Interviewer: What is the target, and where does the binder sit?

Designer: It is a VCBS repeat-containing protein from Prevotellaceae, or possibly one domain of it. A 63-residue helical minibinder lies across strands and loops rich in aromatic and aliphatic residues. Every structure and outcome here is a computed prediction, not a laboratory measurement.

Interviewer: The target sequence is: MKSLLLLILLILSGGARAQRFELENVSDSLSFLVLRTDSTVDKWRLHYPVYRFCTGDVDGNGVEDAMVGVINSTRFYKMRGRRLFIFKNKRGRVRPLWLGSRLGGILQDFRFVDGRIRSLETTLDGFYVVAEYVWQGFGMGFERFLVKKVGREEALEVFYR

The starting binder, our first template, is: MVEKIDKYVMDNPESIEPNYLRMLINYLEIIDEALEFGDNPEILSDATEKLELVYEDYQRLIA

Take Y to R at position 27 in helix 2, where tyrosine rests against target F138 and hydrogen-bonds to its backbone. Is this variant a stronger binder?

Designer: No, it is predicted to be weaker. Arginine bonds to the backbones of target L97 and F138 but loses the packing, suggesting that the ring matters more than an extra bond.

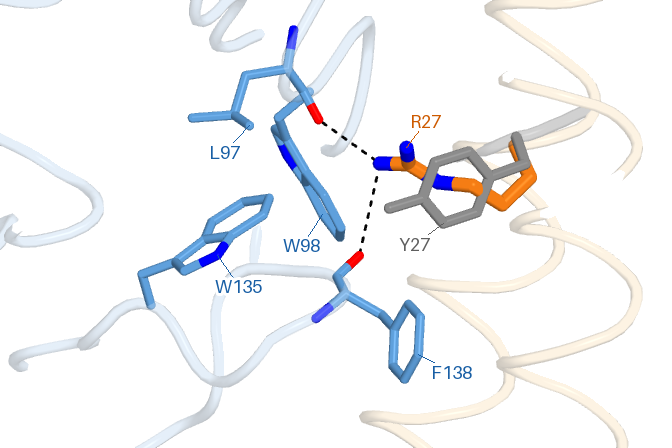
Y to R at position 27 near target L97 and F138, with the old side chain gray, the new orange and target residues blue. Throughout, dashed lines are the polar contacts of just the one model drawn; the text counts only contacts that most of the models share.

Interviewer: Binder F37 touches target H47. Does F to Y at position 37 make a better binder?

Designer: No, predicted binding is about the same. Tyrosine leans on target W44 and R45 instead, apparently an even trade.

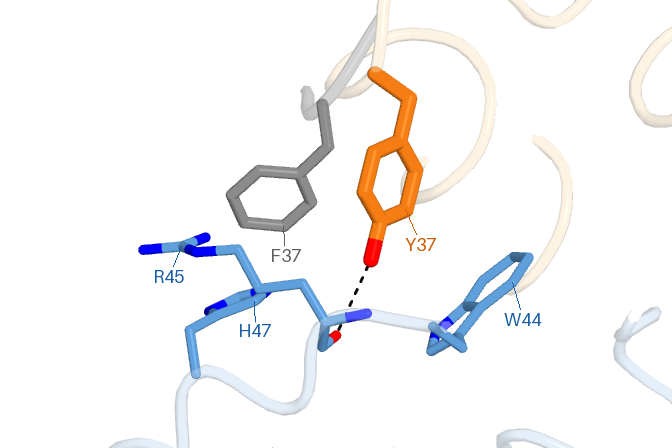
F to Y at position 37, with target W44, R45 and H47.

Interviewer: Binder N26 bonds to the backbones of target L97, L99 and G100 and touches W98. Does N to W at position 26 disrupt association?

Designer: Yes, severely in the prediction. No reliable pose emerges, but tryptophan is probably too bulky and cannot reproduce the amide's bonds.

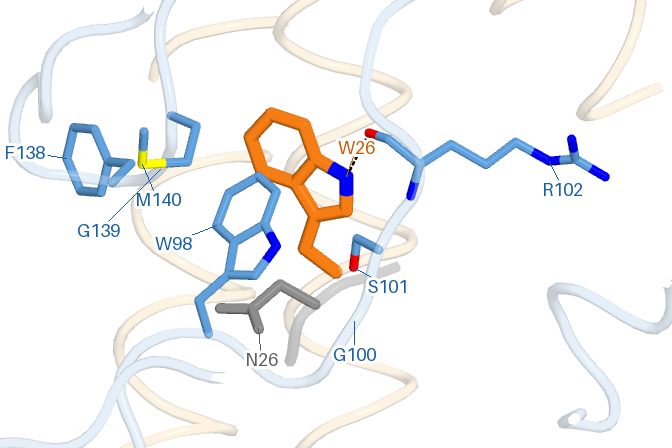
N to W at position 26, with target W98 and G100.

Interviewer: Binder I30 sits against target P96 and L99. True or false: I to M at position 30 boosts affinity.

Designer: False; predicted affinity falls. Methionine keeps both contacts, but binder N26 loses its bond to target L97. The stiffer, branched isoleucine may seat the helix better.

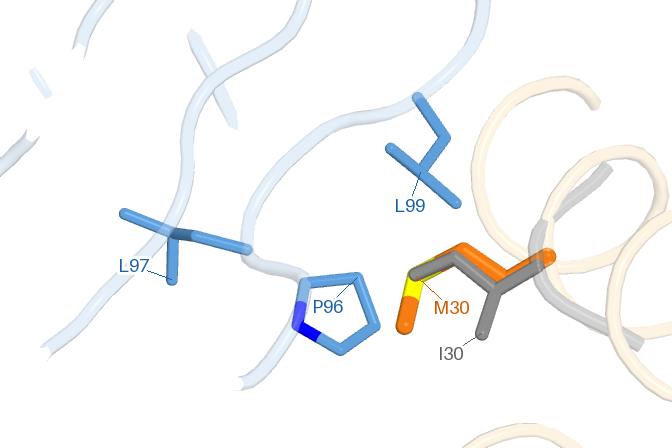
I to M at position 30, with target P96, L97 and L99.

Interviewer: Binder M23, in helix 2, touches target F138 and G139. Is M to W at position 23 worth it?

Designer: Probably, yes. A gain in binding is predicted, and this becomes the template. Tryptophan keeps those contacts, adds target W98 and Q136, and bonds to the M140 backbone. Its broad ring and NH donor seem to suit this patch.

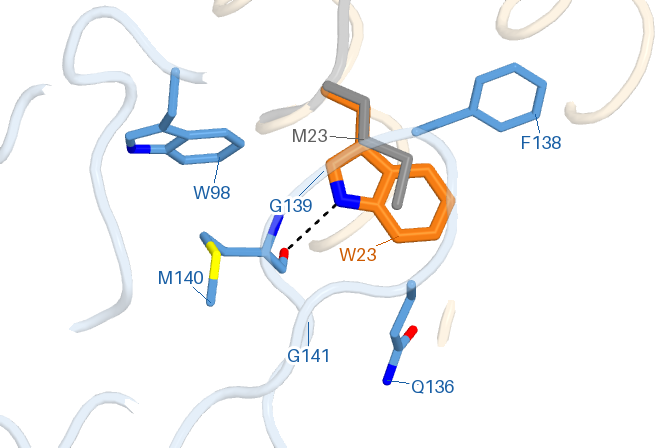
M to W at position 23, with target W98, Q136, F138 and M140.

Interviewer: Next is E to K at position 3 in helix 1, where glutamate only grazes target L124. Is that a stronger binder?

Designer: No, it is expected to bind about as well. Lysine finds no lasting partner, which may be why reversing the charge matters little.

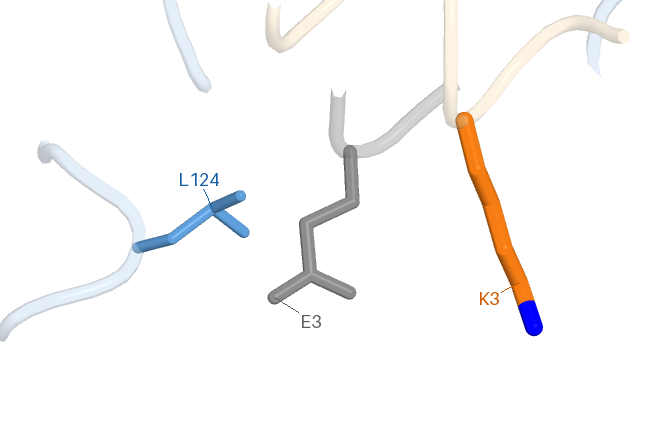
E to K at position 3, with target L124.

Interviewer: Binder R22, in helix 2, hydrogen-bonds to the target loop from S101 to L103. Does R to K at position 22 improve the binder?

Designer: No, the prediction is essentially unchanged. Lysine retains a bond to the target L103 backbone, so another long, positive side chain seems adequate.

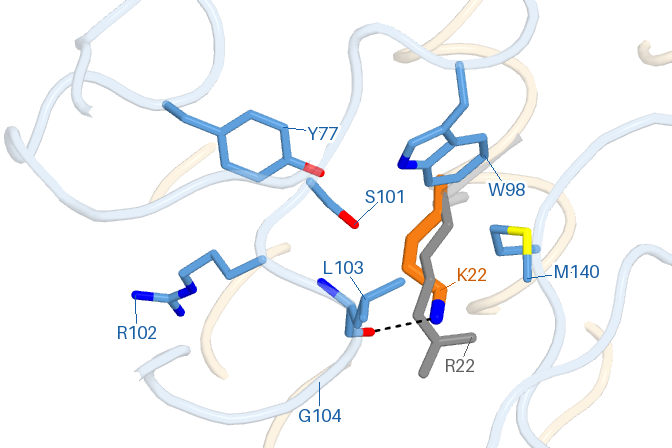
R to K at position 22, with target S101, R102 and L103.

Interviewer: In this template, binder N26 bonds to the backbones of target L97 and L99 and touches W98. Does N to M at position 26 disrupt association?

Designer: Yes, modelled association weakens. Methionine still meets target W98 but cannot make those hydrogen bonds, which likely explains the loss.

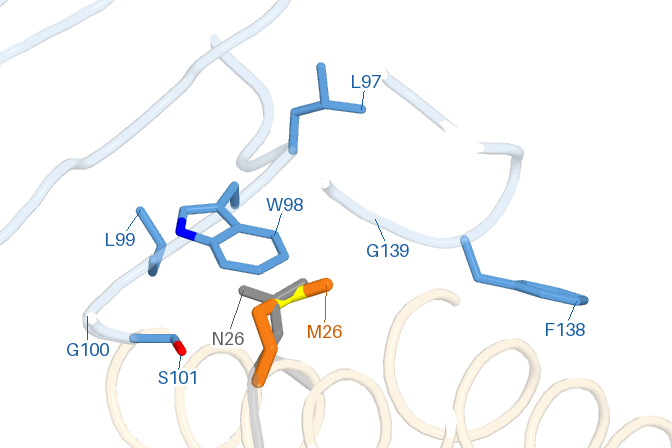
N to M at position 26, with target L97, W98 and L99.

Interviewer: Back to the glutamate skimming target L124. True or false: E to N at position 3 raises affinity.

Designer: False; computed affinity stays level. The neutral amide has no stable target contact, consistent with a peripheral position.

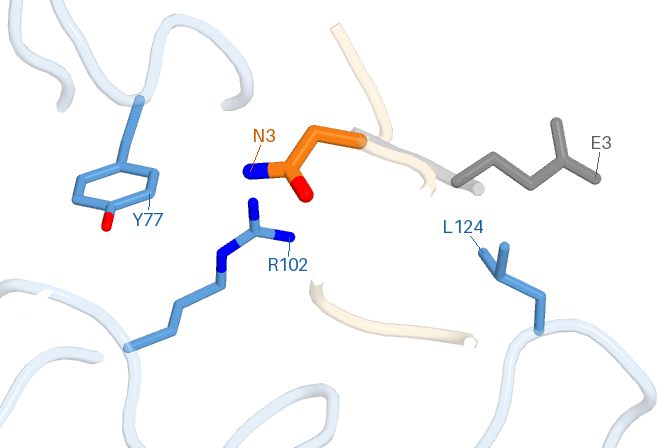
E to N at position 3, with target Y77, R102 and L124.

Interviewer: Is E to F at position 3, replacing that same glancing contact, worthwhile?

Designer: Not for binding; no change is expected. Phenylalanine reaches target M79 and R102, while binder R22 loses its bond to target L103. These may cancel, and the template keeps glutamate.

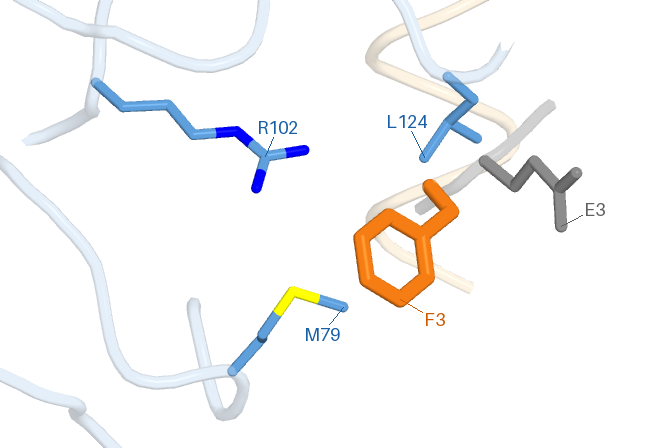
E to F at position 3, with target M79, R102 and L124.

Interviewer: Binder E29, in helix 2, bonds to target T74 and lies against F76. Does E to D at position 29 give a stronger binder?

Designer: Yes, it is predicted to be stronger and becomes the template. Aspartate only brushes the target around T74, F76 and L99, while binder N19 gains bonds to target Q136 and F142. The shorter side chain may let the helix settle, though its own contacts don't explain the gain.

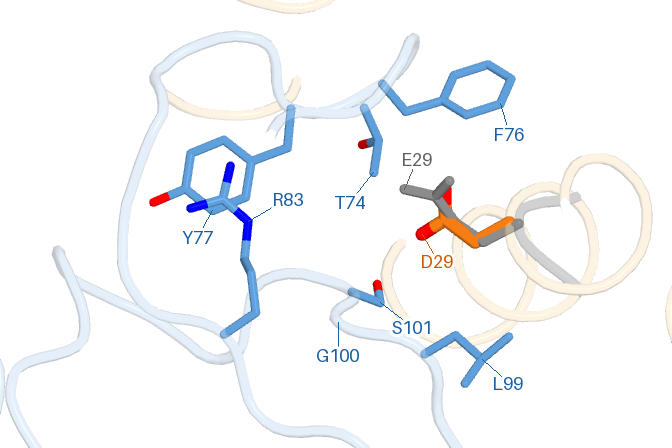
E to D at position 29, with target T74, F76 and L99.

Interviewer: Binder N26 still bonds to target L97 and L99. Does N to M at position 26 make this template a better binder?

Designer: No, a far worse one is predicted. Methionine keeps only the contact with target W98, and binder E42 loses its salt bridge to target K90. The missing backbone bonds are again the likely cause.

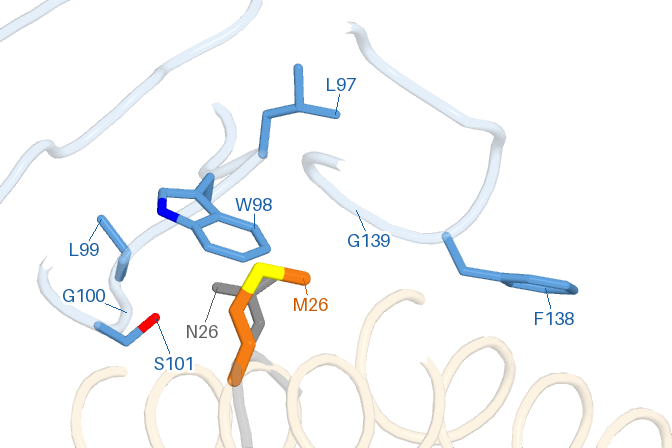
N to M at position 26, with target L97, W98 and L99.

Interviewer: Binder P13, in the loop after helix 1, rests on target F142 and F145. Does P to R at position 13 disrupt association?

Designer: No, predicted association improves greatly, and this becomes the template. Arginine bonds to the target F76 backbone, binder V9 and M10 close against F76, and binder D6 switches its salt bridge from target R102 to R75. Helix 1 appears to reposition, so the gain may owe more to that shift than to one bond.

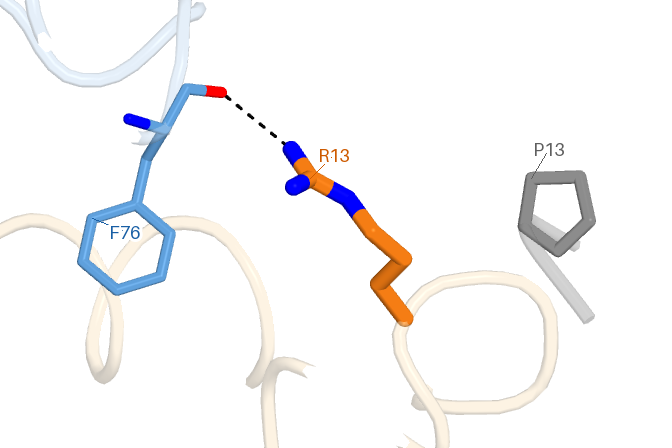
P to R at position 13 beside target F76, with the old binder laid onto the new pose.

Interviewer: Binder R22 lies along target W98 and L103 and bonds to the S101 to L103 loop. True or false: R to V at position 22 boosts affinity.

Designer: False; predicted affinity drops sharply. Valine touches only target W98, and binder N19 loses its bond to target F142. Since lysine is tolerated on an earlier template, reach and a charged, hydrogen-bonding tip probably matter.

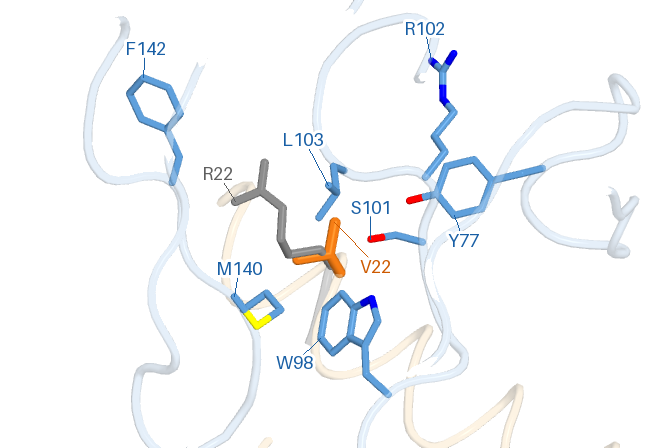
R to V at position 22, with target W98, S101, R102 and L103.

Interviewer: With binder R13 in place, N26 retains its bonds to target L97 and L99. Is N to M at position 26 worth it here?

Designer: Probably not; binding is predicted to fall steeply. Methionine again touches target W98 without bonding to the backbone, suggesting that hydrophobic contact cannot replace the amide.

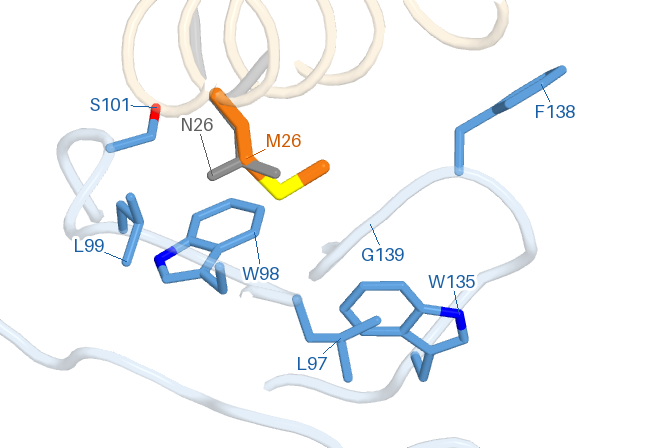
N to M at position 26, with target L97, W98 and L99.

Interviewer: Binder D29 lightly touches target T74, F76, L99 and S101. Is the variant with D to S at position 29 stronger?

Designer: No, it is modelled as weaker. Serine just grazes target F76 and L99, and binder V9 loses contact with F76. Shortness alone seems insufficient; charge may help, but the contacts leave that unresolved.

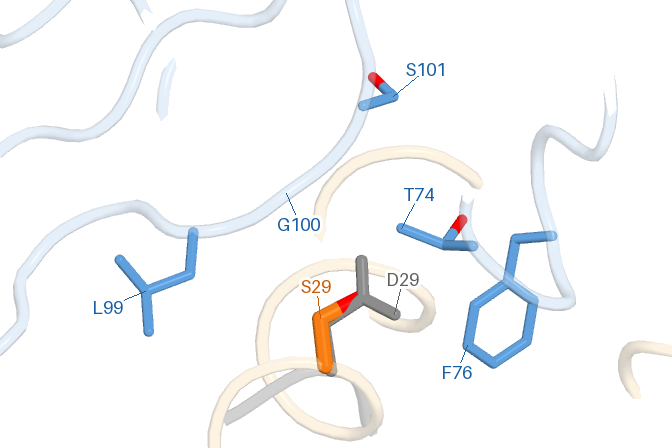
D to S at position 29, with target T74, F76, L99 and S101.

Interviewer: Binder L28, in helix 2, leans on target F76. Does L to V at position 28 make a better binder?

Designer: No, predicted binding is much the same. Valine still reaches target F76, so a smaller hydrophobic side chain apparently suffices.

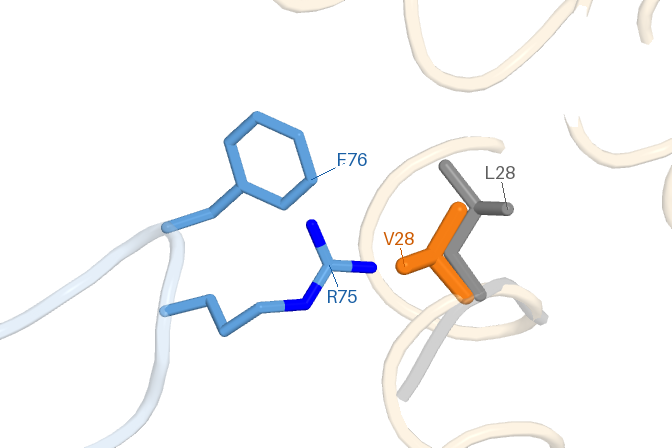
L to V at position 28, with target R75 and F76.

Interviewer: Binder N19, early in helix 2, touches target G141 and bonds to the F142 backbone. Does N to G at position 19 disrupt association?

Designer: No, computed association is about unchanged. Glycine holds no lasting target contact, so the asparagine's interactions appear dispensable.

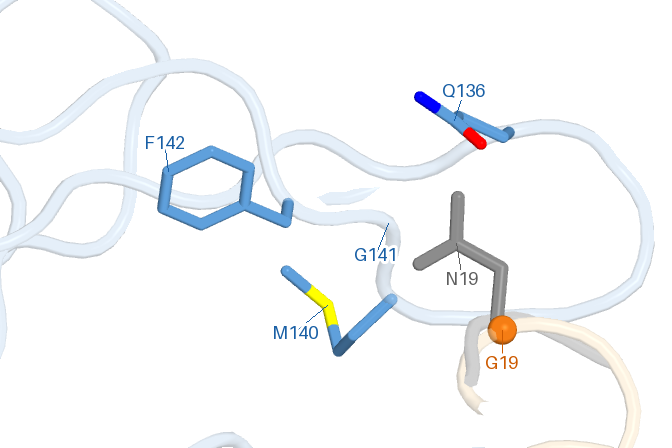
N to G at position 19, with target G141 and F142.

Interviewer: Which design ranks best overall?

Designer: The one carrying M to W at position 23, E to D at position 29 and P to R at position 13. It is predicted to bind far better than the start, with a confidently modelled interface. Its sequence is: MVEKIDKYVMDNRESIEPNYLRWLINYLDIIDEALEFGDNPEILSDATEKLELVYEDYQRLIA

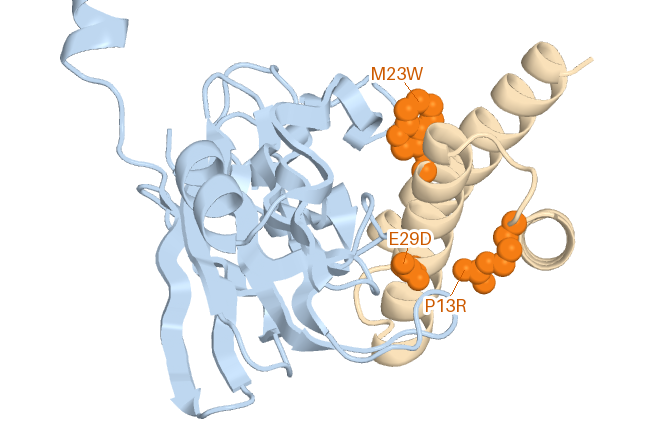
The final complex, with the target pale blue, the binder pale orange and side chains that differ from the start as orange spheres.

Interviewer: So what does this target want from a binder?

Designer: The predictions favor an interface centered on binder helix 2, pairing hydrophobic packing with bonds to the target backbone. That means a long, positive side chain at 22, tryptophan at 23, asparagine at 26, tyrosine at 27 against target F138, aspartate at 29 and isoleucine at 30. They also favor arginine at loop position 13, with helix 1 against target F76.

Binder positions 3, 19, 28 and 37 tolerate the swaps tried. The predictions argue most strongly against bulky or nonpolar replacements at 26 and valine at 22, and also against arginine at 27, serine at 29 and methionine at 30.